The target, a bacterial arsenate reductase: MSGQVTIYHNPRCGKSRDTLKLIEDKGISPAIVEYLKEPPSAAELTRILGLLGKRPAEILRKKEAAEAGIDPAGLDDDALIRAMVANPIVIERPIVVTDTKAALGRPPESVLAIL

The starting binder, a 66-residue minibinder: SIEREFLSLTPEQLARRAAELAESGRISKREAFRLFRKHMRQVPDDERGRKEVREATRIIRRRLGQ

Folding the sequences together gives this model.
């Protein structure tokens, strides 16, 4: 059997719900992390970014960041990651993570390549 | 808490739950609508999200007698 599949999920987001459905339709029961209730640690977000091949600013929701007073231009990556885990609403979603890969479910079908 | 519970709900589920809390007297109608609107800001502002918010809004308004 394949390793663990985790989805960082927001039930209010249609793309997040669509992505979860795609995973389940492939017969996979993912670990569901509702990151607004249980934010990742800075270390976990750093690991996820490494798997995505992205800098933290690339998965920052700009409107929500502005509302939270987070300006990515004024922060290095470590500081930005710390701000994002303290304000998890600013993290782009969904993110699907396996032991070795990650993908943003935007569009939802993008995650199929790592399943 | 009510806030944490709401984070796990879809827009429709949240509308129904906020209405239930108001109908049972656990919160006022005013507070139910305030919480509902607060959480609907987290729904994506695209065509699908706007449709979902409209439907959820219709549900809570119908239940609470808007």

The site was largely polar and rich in basic side chains. The binder's first helix lay against target E34, L36, K37 and E38, its third helix and the following loop met R12, C13 and I89, and its fourth helix faced G14, R17 and D18. All structures and outcomes here were computed by prediction, and none was measured experimentally.

The first design, R48→Q in the binder's fourth helix, was predicted to be deleterious. R48 had formed a salt bridge with target D18 and both touched G14 and hydrogen-bonded to its backbone, although it also lay near the like charge of R17. Glutamine is shorter and cannot form a salt bridge, which may have mattered, but the variant could not be placed reliably on the target.

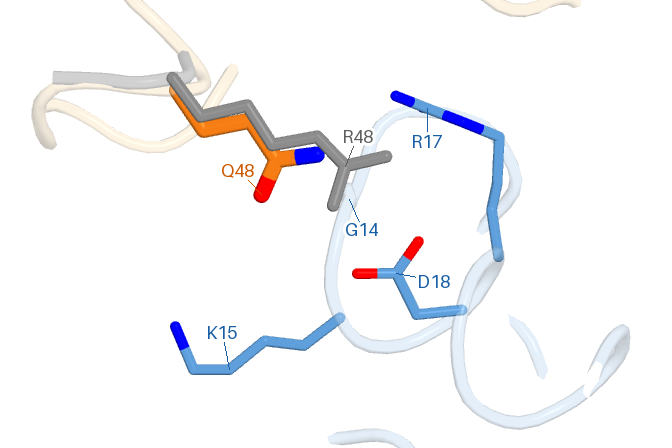
R48→Q, with the old side chain in gray, the new one in orange, and target G14, K15, R17 and D18 in blue. In every panel, a dashed line is a polar contact in that particular model; the text counts only contacts that most of the models share.

S8→Y, in the first helix, gave a predicted loss. The serine had hydrogen-bonded to target E34 and K37. The new binding geometry was uncertain, but tyrosine carries its hydroxyl much farther out, on a bulky ring, and probably could not serve the same partners.

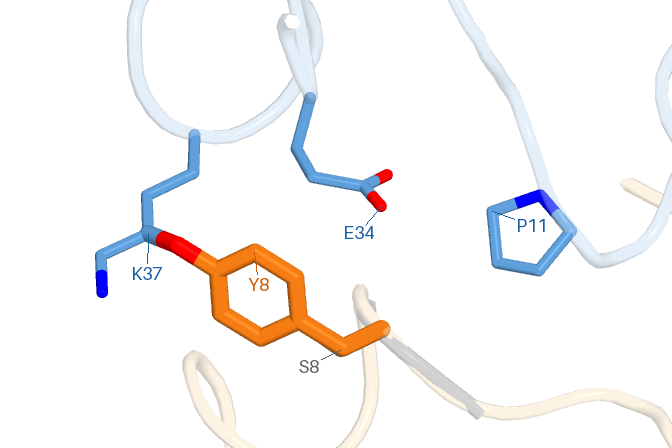
S8→Y beside target P11, E34 and K37.

With R48→G, the design was expected to be a weaker binder. Glycine removed the side chain that had reached target G14 and D18, and it also tends to destabilize helices. Without a dependable model of the complex, these effects could not be told apart.

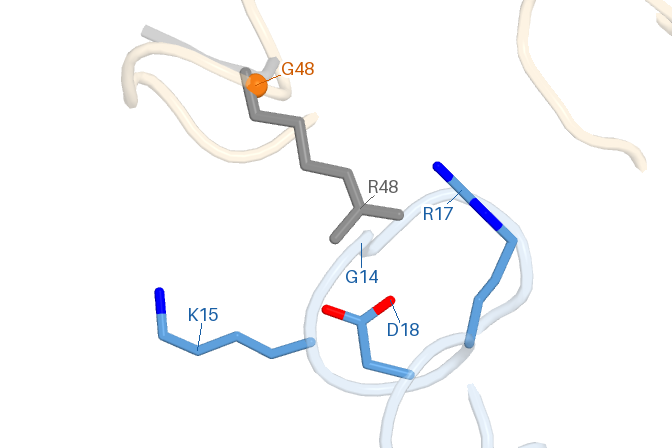
R48→G laid onto the earlier design's pose, with target G14, K15, R17 and D18.

P44→S, in the loop after the third helix, was predicted to be beneficial. The proline had rested against target C13, whereas serine hydrogen-bonded to R93. A polar side chain seemed better suited to this arginine-lined surface, and the design became the running best.

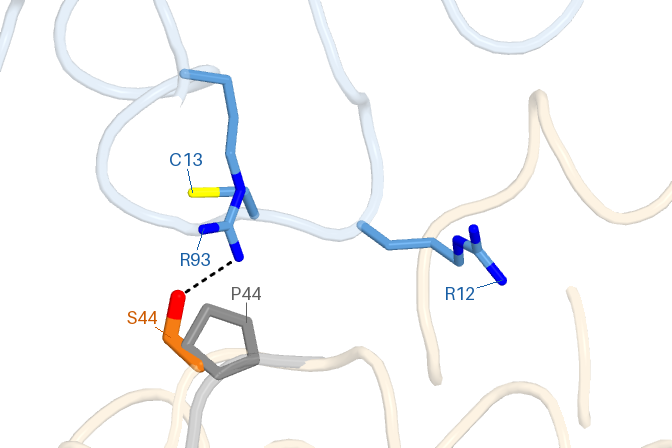
P44→S near target R12, C13 and R93.

Combining L7→E, L14→F and V43→I brought a large predicted loss. Binder L7 had lain against target L36 and K37, V43 had only grazed R12, and L14, in the second helix, had no persistent target contact. Putting a charge in place of the leucine's nonpolar contact was a plausible cause, but the complex was poorly defined and no substitution could be singled out.

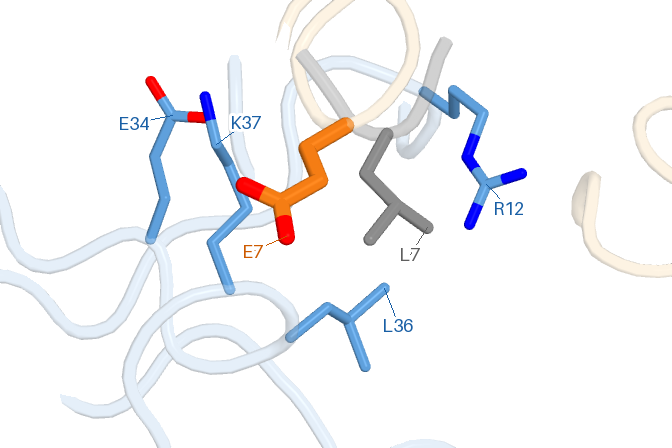
L7→E laid onto the earlier design's pose, with target R12, E34, L36 and K37.

R4→Q, F6→Q and P11→E together were predicted to be strongly deleterious. Binder R4 had lain along target K37, despite their like charges, hydrogen-bonding to its backbone and forming a salt bridge with E38. Binder F6 had brushed target R12, and binder P11, in the second helix, had brushed R12 and R17. No reliable arrangement emerged to show which change mattered.

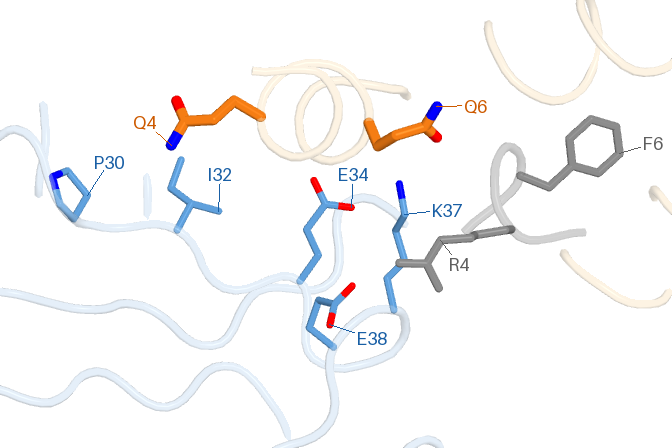
R4→Q and F6→Q laid onto the earlier design's pose, with target P30, I32, E34, K37 and E38.

R4→N alone was expected to make a weaker binder. Asparagine still touched target K37, but the backbone hydrogen bond and the salt bridge to E38 were gone. Relief from the neighboring positive charge apparently did not compensate, whether the cost lay in those polar bonds or in a shorter side chain covering less of the lysine.

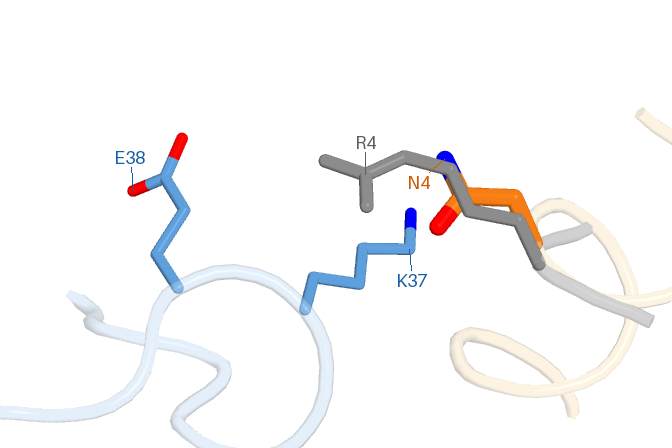
R4→N next to target K37 and E38.

A large predicted loss followed E52→Y in the fourth helix. The glutamate had formed a salt bridge with target R17, which an uncharged aromatic ring cannot reproduce. That was the likely explanation, although the variant's position on the target was unresolved.

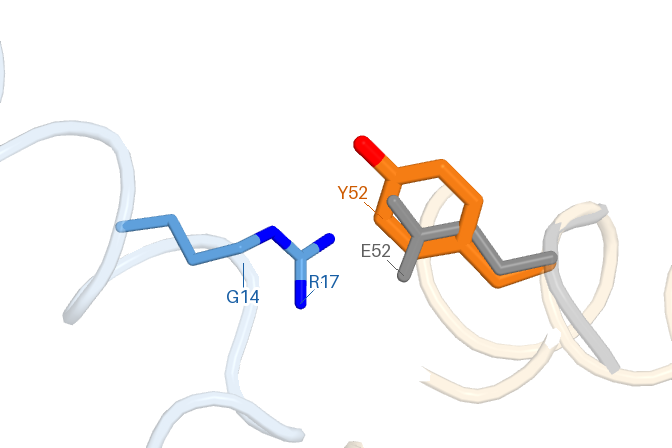
E52→Y laid onto the earlier design's pose, with target G14 and R17.

T10→E, in the loop after the first helix, was predicted to be neutral. Threonine had touched target R17, and glutamate touched both R17 and target P11 without forming a salt bridge. The backbone of binder F6, L7 and L9 gained hydrogen bonds to target R12, while binder H39 lost its own. These changes may have offset each other, and the substitution was not kept.

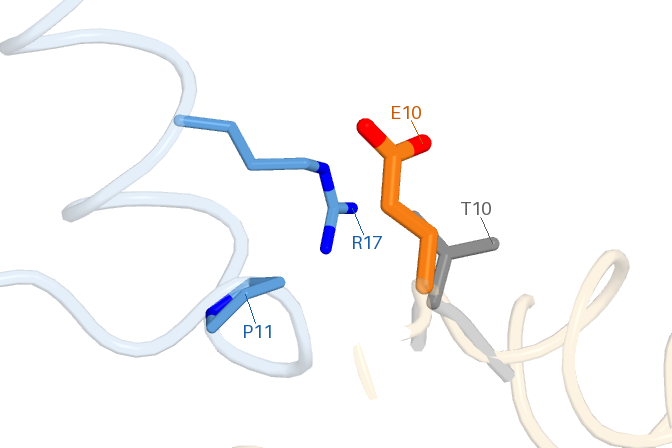
T10→E beside target P11 and R17.

H39→L, in the third helix, produced a predicted gain. Histidine had hydrogen-bonded to target R12, whereas leucine hardly reached it, and the arginine instead bonded to the backbone of binder F6, L7 and L9. Backbone carbonyls are good acceptors for a guanidinium group, and removing a competing partner may have let R12 settle among them. The same bonds had appeared with T10→E to no benefit, however, so they were probably not the whole explanation. The running best now carried S44 and L39.

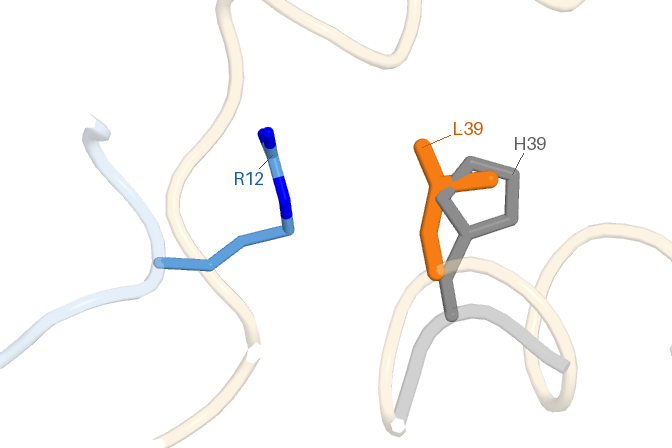
H39→L near target R12.

The design with R4→Y, L9→D and V43→A was expected to be a much weaker binder. Tyrosine kept contact with target K37 but lost the arginine's polar bonds. Aspartate preserved the backbone hydrogen bond from position 9 to R12, while alanine traded valine's contact with R12 for glancing ones with R12, R61 and R93. Losing nonpolar bulk at positions 9 and 43 may have loosened the structure around R12, though the effects were not separable.

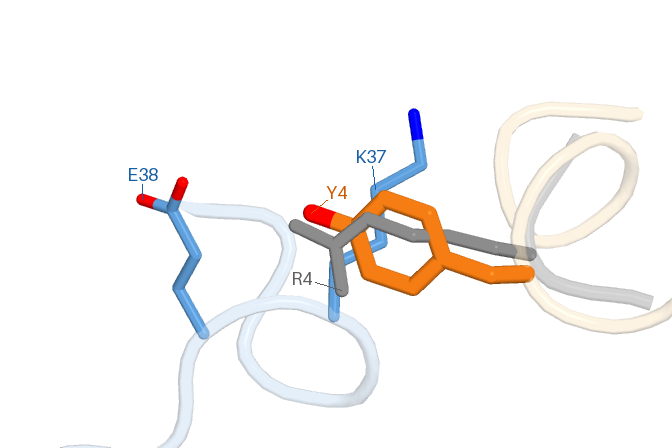
R4→Y next to target K37 and E38.

L7→D was predicted to be strongly deleterious. Leucine had covered target L36 and K37 and hydrogen-bonded to R12 through its backbone, and aspartate exchanged all this for a salt bridge with K37. Binder Q42 gained contacts with target N10 and R12, but binder R4 lost its hold on K37. This patch seemed to need nonpolar contact more than a charge partner, consistent with the earlier design containing L7→E.

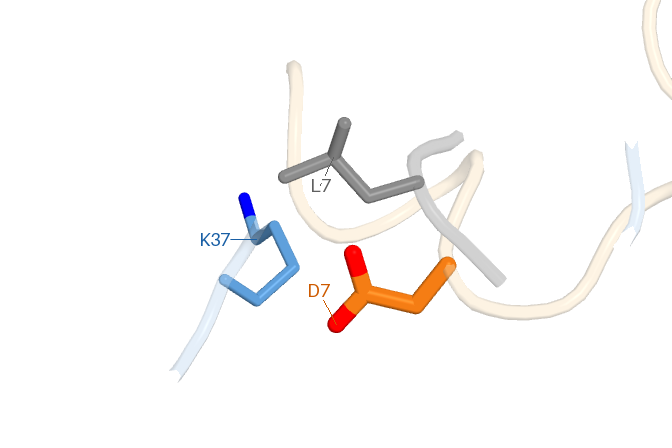
L7→D and target K37, with the old binder laid onto the new pose.

T10→E, P11→M and R48→G together gave a large predicted loss. Binder T10 had skimmed target P11, R12 and R17, binder P11 had rested against R12, and R48 had contacted G14 and D18. The variant had no trustworthy placement. R48→G had been unfavorable alone and T10→E neutral, both in earlier backgrounds, but the methionine's share was unknown.

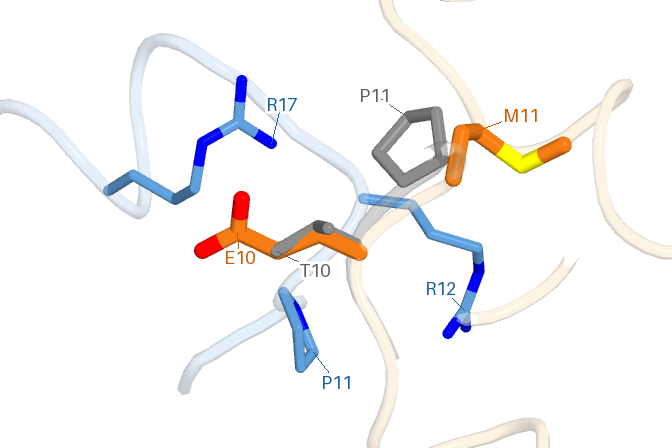
T10→E and P11→M near target P11, R12 and R17.

E52→V was expected to yield a far weaker binder. Like tyrosine, valine could not maintain the salt bridge with target R17, and again the complex was ill defined. Similar outcomes from such different shapes pointed to the missing carboxylate, although valine is also a poor helix former.

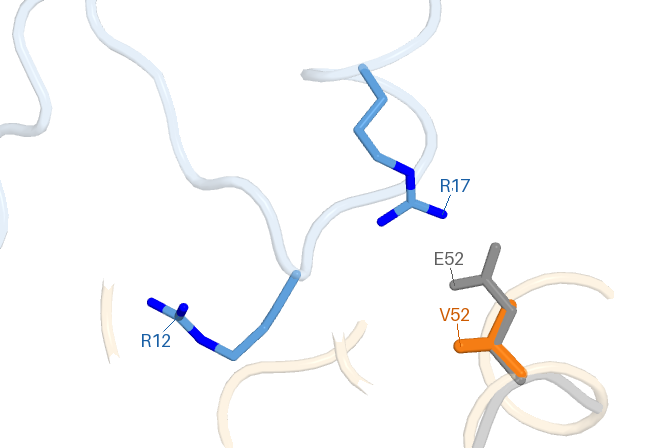
E52→V laid onto the earlier design's pose, with target R12 and R17.

R4→F, S44→D and R48→E together were predicted to be strongly beneficial. Phenylalanine lay against target K37 without the arginine's polar bonds. Where serine had only skirted C13, R93 and R106, aspartate formed salt bridges with K15, R93 and R106. E48 made no lasting contact, giving up G14 and D18 but also removing a positive charge near R17. Elsewhere, binder M40 and Q42 came against target R12, and Q42 hydrogen-bonded to N10.

A better charge match to this basic surface was the likely reason. Since glutamine and glycine at position 48 had been unfavorable, either a negative charge there was useful or D44 made the old contacts dispensable. All three substitutions entered the running best.

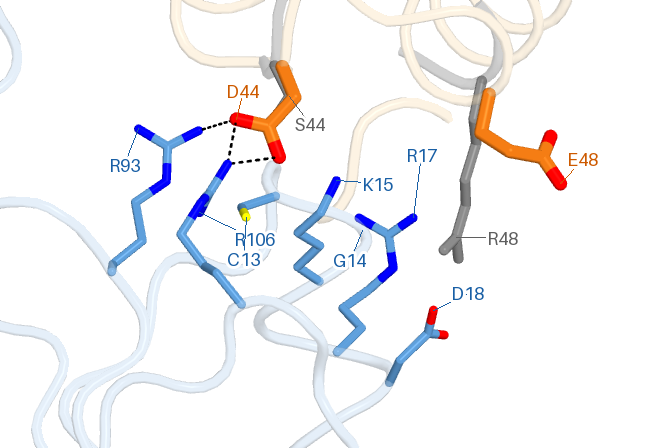
S44→D and R48→E among target C13, G14, K15, R17, D18, R93 and R106.

The reversion F4→R was predicted to be neutral. Arginine kept the contact with target K37 and restored the backbone hydrogen bond and the E38 salt bridge, along with the nearby like charge. Those bonds therefore seemed to offer no net advantage over a large ring lying against the lysine. The preceding gain evidently came from S44→D, R48→E or both, and F4 was retained.

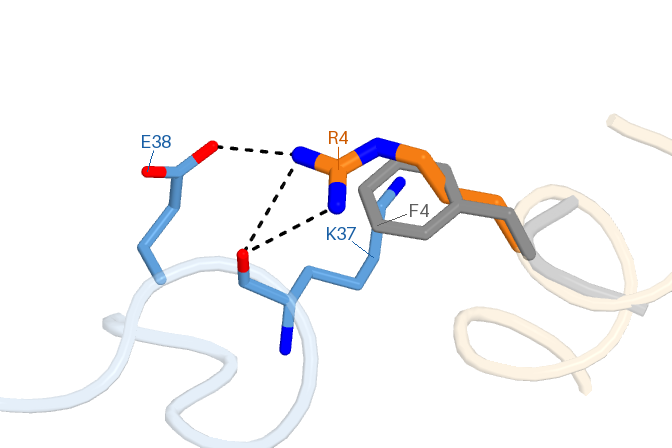
F4→R next to target K37 and E38.

The best design overall carried R4→F, H39→L, P44→S→D and R48→E. It was expected to be a much stronger binder than the start, and its interface was modelled with confidence.

Its sequence: SIEFEFLSLTPEQLARRAAELAESGRISKREAFRLFRKLMRQVDDDEEGRKEVREATRIIRRRLGQ

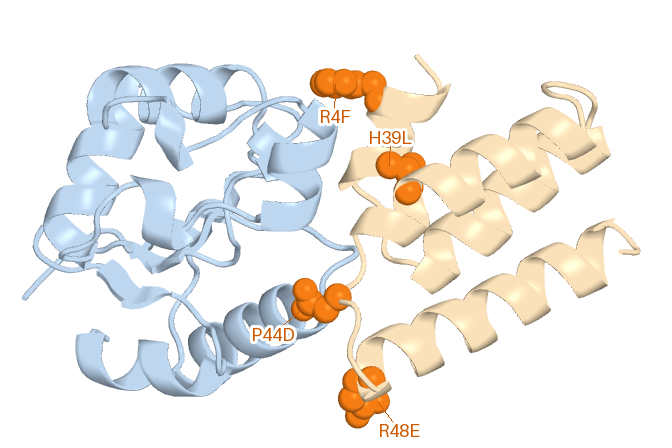
The final complex, with the target in pale blue, the binder in pale orange and the side chains that differ from the start as orange spheres.

Overall, the predictions favored acidic side chains placed directly against the target's basic ones: binder D44 at K15, R93 and R106, the unchanged D46 at K15, and E52 at R17. Glutamate at position 48 was compatible with this arrangement, but was tested only alongside D44. Target R12 was held by the backbone of binder F6, L7 and L9 and by Q42, with P11, M40 and V43 around it, and leucine was preferred to histidine at position 39. Against target E34, L36 and K37, the predictions favored leucine at binder position 7, the small hydrogen-bonding serine at 8, and a large side chain at 4, either phenylalanine or arginine.

They disfavored an uncharged replacement for E52, a bulky ring at 8, a short polar residue at 4, and glutamine or glycine at 48 in the backgrounds tried. Added negative charge was not favored everywhere: it brought nothing at position 10, and at position 7, where it displaced a nonpolar contact, it gave a large predicted loss despite forming a salt bridge.